Side-chain replacements in a nanobody against an antirestriction protein

The target was an antirestriction protein from Enterobacterales.

Target sequence: MDNVTMIDMQPVPFGLVLLKYLHTPRRVAPFLAWAKRLGDDYEETSRWEARVLSNDGFYLVPNSRLTYGVSVAGNGYEGTMTAEAFGITLSLFALGQIANTTEDDSDILLYHALRDYALDHSESVEIMAAID

Starting nanobody sequence: EVQLVESGGGVVQPGRSLRLSCAASGFTFSSYEMHWVRQAPGKGLEWIGNINTGGRTNYNPSLKSLVTISRDDSTNTLYLQMNSLRAEDTAIYYCARVEEVRIDGAIFYAFAYWGKGTLVTVSS

Predicted structure:
């Protein structure tokens, strides 16, 4: 069963994610807000990158540091993540917020596509603990 | 006004090669990094690669052996050479100019300008 659930990641220019998944720049705002809330070391002038997944999901990554201190007030999580894992984590919070607000099936599917990738990620223990 | 016009698409047999062109106008072409992207029917957008102002290229690793991007700054033209075409290469192909944009202070590279695309159909 392992090969049936394999999800590949590909770095892409942000413009592809904007056109296909976000549709407007306004929908980037939750990602920036969650980065500020979660990332102890996050800087507002960070450079951001985008990733797409073979299961039609995506996430955004602030690429100004190799690692971030991550703090989640709601569940008490504190830890250190690579930029990629922090990007997945903040994007799960952002997509969850968007899906709860819109209740659109497409936004719900985006959240779940990313969550499936996170479960098999090398830092899945940290990511899943943060979003719990 | 910035315009990008893709051309060179059409129906080709598998195994053949095809060269796409992108005619740029309304800006100083030699000052901008340029990109190729594609979208297969029913699929998401896929980044093919870029070429910077110094001529350095970067490619999607899954396509690297199949594609070559070049530019001619004297004619304001971007090129995509595709070799050994397969049915899965059927797509609309777009050229794009990226710009640095700021959203709430954060820095992104977004496609500010891109063309209407040119259709490539790989079919026996």

All structures and outcomes here came from computation, and none was measured in an experiment.

The first mutant carried Y109D in the binder's CDR3 (numbering is sequential along each chain) and was predicted to bind better. The tyrosine had only grazed target P13, F14, G15 and R47. The aspartate formed a salt bridge with R47, and its backbone hydrogen-bonded to the backbone of F14 and G15. Binder P61 also gained contact with target Q10. A short acidic side chain probably suited the nearby arginine and let the loop settle closer than a bulky ring did. This mutant became the baseline.

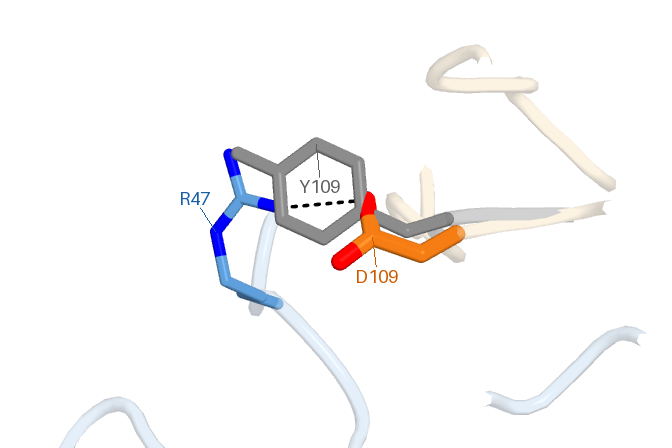
Y109D beside target R47, with the old side chain in gray, the new one in orange and target residues in blue. In every panel, a dashed line is a polar contact in that particular model; the description keeps to bonds found in a majority of the models.

E100S together with D109Y was strongly disfavored by the calculation. In the baseline, binder E100 and D109 both formed salt bridges with target R47. The mutant could not be placed reliably on the target, so its contacts were unknown, but losing both negative charges beside the arginine was a plausible cause. The baseline stayed.

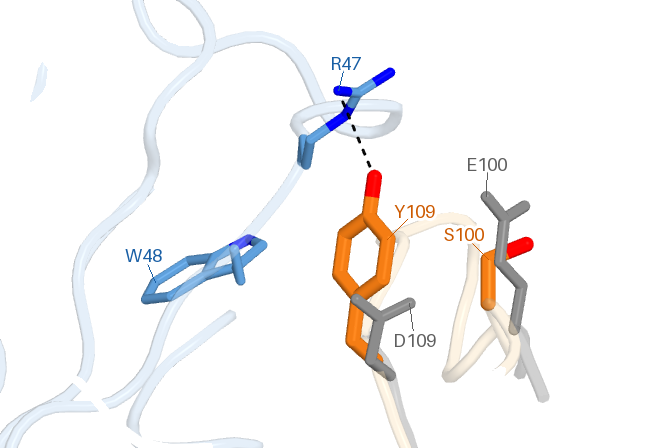
D109Y and E100S with target R47 and W48.

A mutant combining H35F in CDR1 with D109W was predicted to bind more weakly and was dropped. Binder H35 had rested against target P13, while D109 had engaged target F14, G15 and R47. No dependable binding geometry emerged. Tryptophan removed the charge and restored bulk at 109, which may have undone the earlier gain, although H35F could also have contributed.

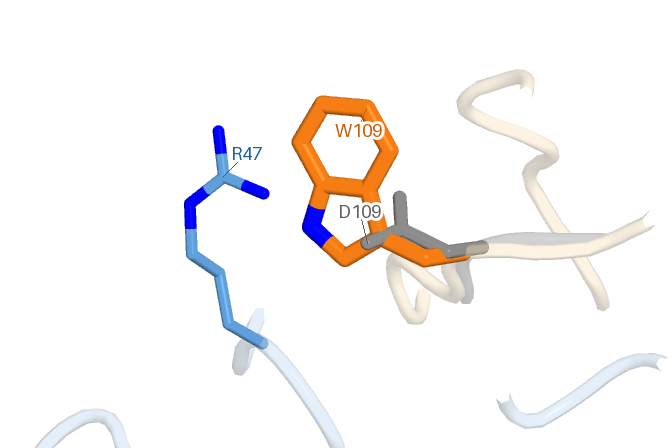
D109W with target R47.

With F108H and F111L, the nanobody was predicted to bind much worse, and neither replacement was kept. Binder F108 had occupied a hydrophobic patch formed by target F14, V28, L32 and W48, and binder F111 had covered target P13, G15 and L16. The mutant's placement was uncertain. A polar histidine seemed a poor match for that patch, but this pair alone could not show which replacement mattered.

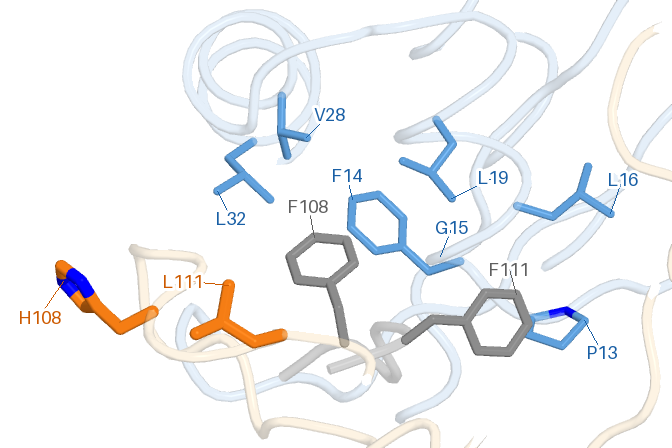
F111L and F108H laid onto the baseline pose, with target P13, F14, G15, L16, V28 and L32.

The calculation also heavily disfavored D104P with F108L, so the baseline stood. Binder D104 had made only glancing contact with target L32 and E44, and the mutant gave no trustworthy complex to compare. Leucine may have filled the hydrophobic patch less well than the ring of binder F108, or proline may have distorted the CDR3 backbone.

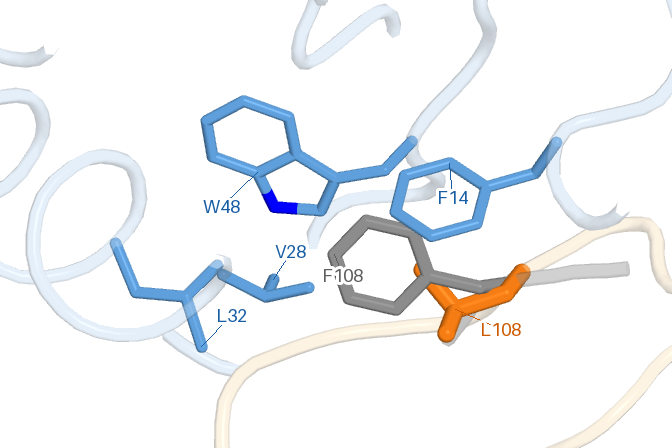
F108L among target F14, V28, L32 and W48.

F111L on its own was predicted to bind about as well as the baseline and was not adopted. The leucine retained contact with target G15 and L16 but lost P13, while binder framework residue V37 picked up contact with L16. Position 111 apparently did not need a ring. This also pointed to F108H as the damaging replacement in the earlier pair, since it was the only difference between the two mutants.

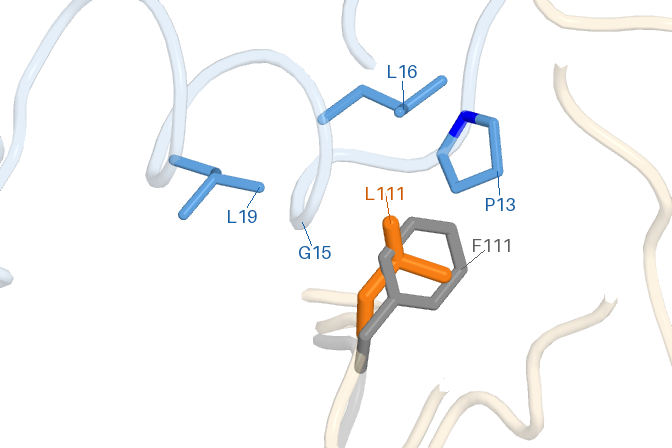
F111L with target P13, G15, L16 and L19.

The combination of H35Y, G105H, F108Y and D109Y was predicted to bind far more weakly and was discarded. It altered the binder residues facing target P13, the hydrophobic patch and R47, and added a side chain at binder G105, which had brushed target E44 and T45. Every replacement added bulk, so crowding was possible, but without a reliable structure none could be singled out.

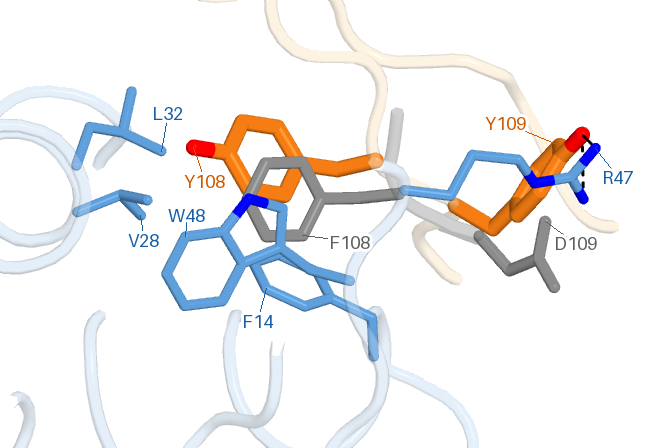
D109Y and F108Y with target F14, V28, L32, R47 and W48.

Pairing I107H with F111N gave a mutant that the calculation strongly disfavored, leaving the baseline unchanged. Binder I107 had lain against target R47 while its backbone hydrogen-bonded to that of target S46 and W48. The new contacts could not be determined. Both replacements made hydrophobic positions more polar, which may have weakened the packing along R47 and over target P13 and L16.

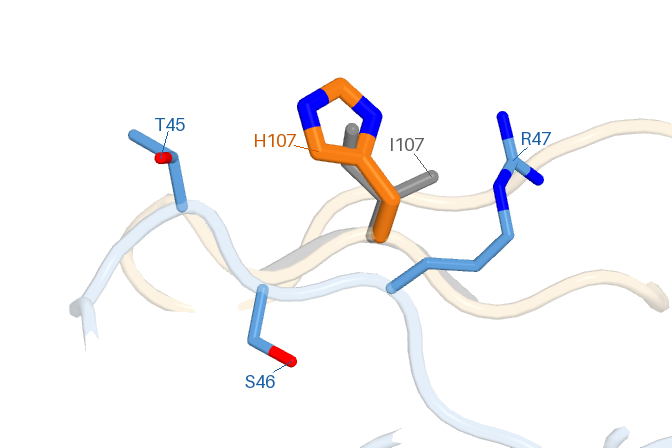
I107H with target T45, S46 and R47.

The next mutant carried D104Y, A110N, F111L and A112K, all in CDR3, and was predicted to bind more tightly. Where the aspartate had hardly reached the target, binder Y104 lay against target A29 and L32. Binder N110 only skimmed target G15 and L18, binder L111 contacted target G15 and L16, and binder K112, like the alanine before it, had no persistent contact. Elsewhere, binder V98 gained target P13 and binder I103 gained target P25, while binder F108 lost target L32. Trading a charge for a ring beside a nonpolar helix surface was an attractive explanation, but D104Y was never tested alone. All four replacements entered the baseline.

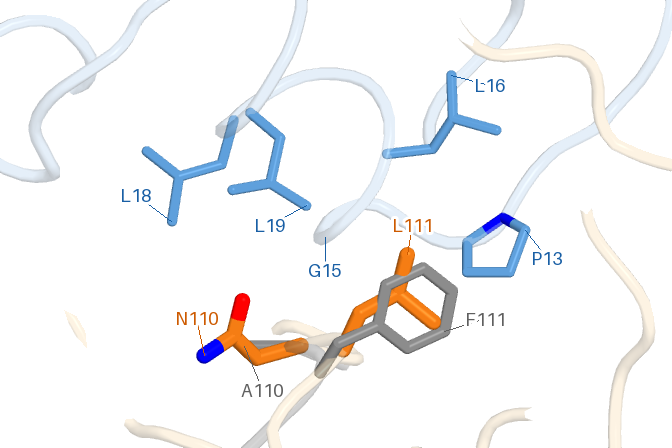
F111L and A110N with target P13, G15, L16, L18 and L19.

Against this new baseline, E100D with I107E was predicted to bind much worse and was set aside. Binder E100 and I107 had both leaned on target R47, with E100 also forming a salt bridge. Although the mutant's geometry was unresolved, more negative charge near the arginine was evidently not enough. Aspartate may have been too short at 100, or glutamate too polar at 107.

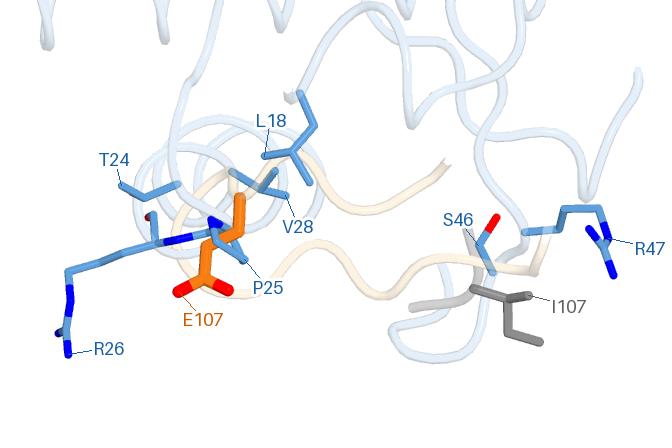
I107E laid onto the baseline pose, with target residues including P25, R26, V28, S46 and R47.

E100V plus L111Q was likewise disfavored by a wide margin in the calculation, and the baseline held. No credible complex was obtained. Valine could not keep the salt bridge to target R47, and glutamine put a polar amide where leucine had met target G15 and L16. Either could have accounted for the loss.

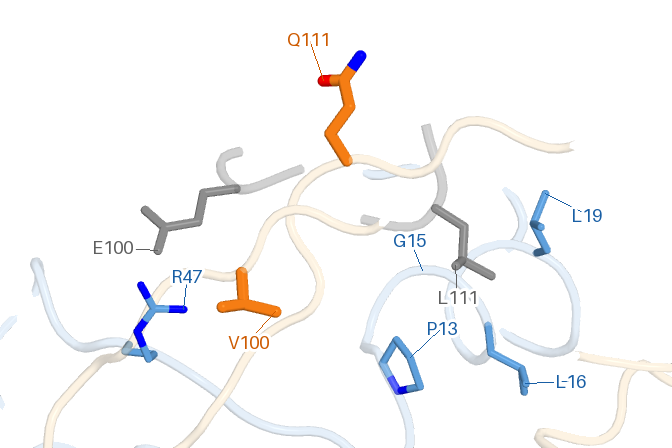
L111Q and E100V laid onto the baseline pose, with target P13, G15, L16, L19 and R47.

V98E with N110D was favored by the calculation and became the baseline. Binder V98 had touched target P13, whereas E98 had no lasting contact with the target. Binder D110 remained at the fringe of target G15 and L18, just as the asparagine had, and binder L111 lost its contact with target L16. These contacts did not explain the improvement.

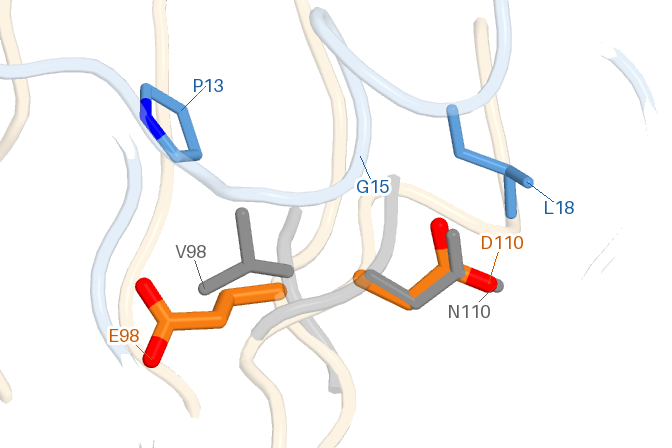
N110D and V98E with target P13, G15 and L18.

The single replacement G105N was predicted to make the nanobody bind far more weakly and was not retained. The glycine had made only marginal contact with target E44 and T45, and the mutant could not be positioned with confidence. Lost contacts were therefore an unlikely cause. More probably, the loop needed glycine's backbone freedom or had no room for the asparagine.

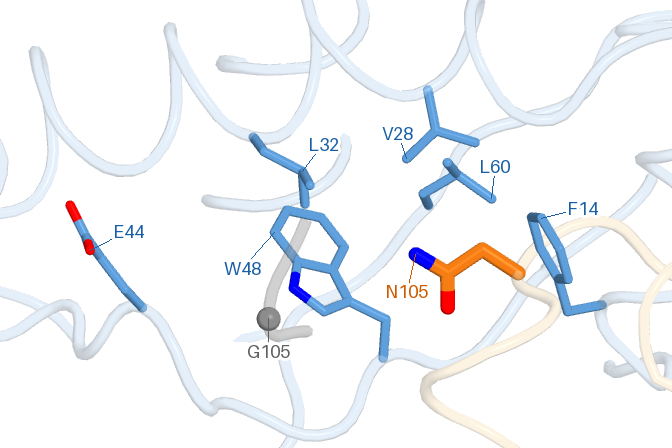
G105N laid onto the baseline pose, with target F14, V28, L32, E44, W48 and L60.

For I103N with F108H, the prediction was again much worse binding, so the baseline remained. Binder I103 had nestled against target F14, P25 and V28, and binder F108 against target F14, V28 and W48. The mutant had no well-defined placement, plausibly because both side chains covering this hydrophobic surface had become polar.

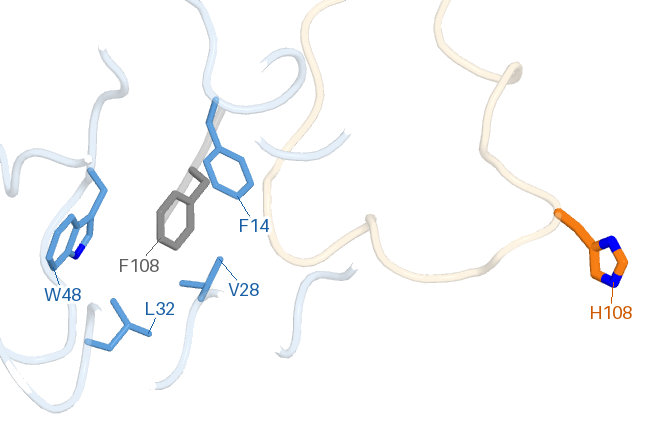
F108H laid onto the baseline pose, with target F14, V28, L32 and W48.

I107V was neither favored nor disfavored by the calculation, and isoleucine was kept. Valine preserved the backbone hydrogen bonds to target S46 and W48 and the contact with target R47. A smaller beta-branched, hydrophobic side chain seemed sufficient here.

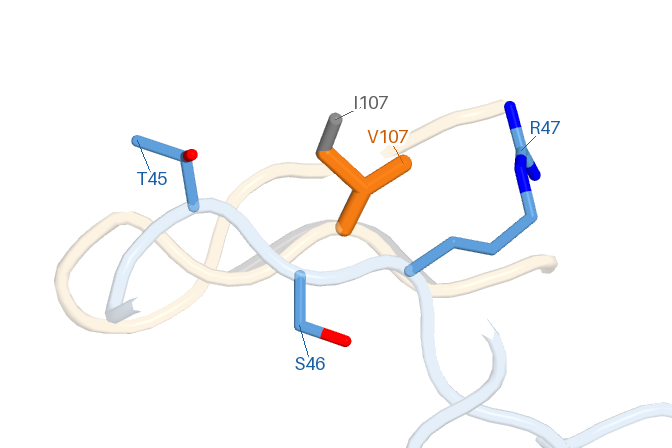
I107V with target T45, S46 and R47.

The best design overall was the baseline reached with V98E and N110D. Relative to the start it carried V98E, D104Y, Y109D, A110D, F111L and A112K, and it was predicted to bind far better, with moderate confidence in the modelled interface.

Final sequence: EVQLVESGGGVVQPGRSLRLSCAASGFTFSSYEMHWVRQAPGKGLEWIGNINTGGRTNYNPSLKSLVTISRDDSTNTLYLQMNSLRAEDTAIYYCAREEEVRIYGAIFDDLKYWGKGTLVTVSS

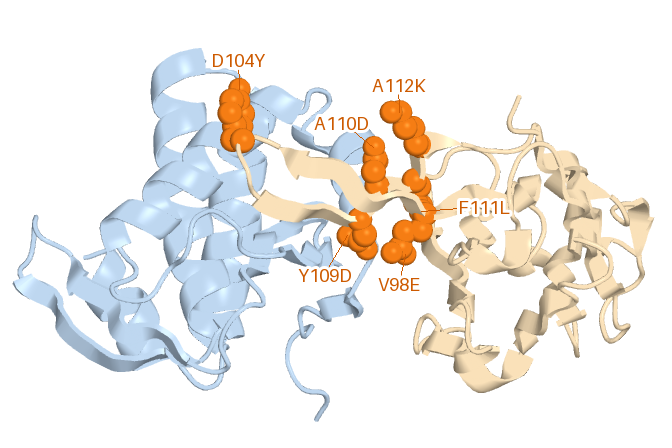
The whole final complex, with the target in pale blue, the binder in pale orange and the side chains that differ from the start as orange spheres.

Overall, the predictions favored a binder whose CDR3 covered the target's hydrophobic surface at F14, P25, V28, A29, L32 and W48. Binder I103, Y104, A106 and F108 did that job, with the clearest evidence for phenylalanine at 108. Backbone hydrogen bonds anchored the loop at 107, where isoleucine or valine served, and at 109, where aspartate was favored over tyrosine. Binder E100 supplied the salt bridge to target R47 in the final model, in which D109 no longer did. Phenylalanine or leucine suited binder position 111, near target P13. Outside CDR3, binder H35, L45, W47, N60, P61 and W114 lined the target stretch from Q10 to L19, though none was tested individually.

The calculation disfavored asparagine in place of binder G105, as well as every mutant that replaced F108 or E100, returned a large aromatic residue to 109, or put a polar side chain at 103, 107 or 111. Most of those replacements came in combinations, so the predictions argued for avoiding them without establishing the cost of each.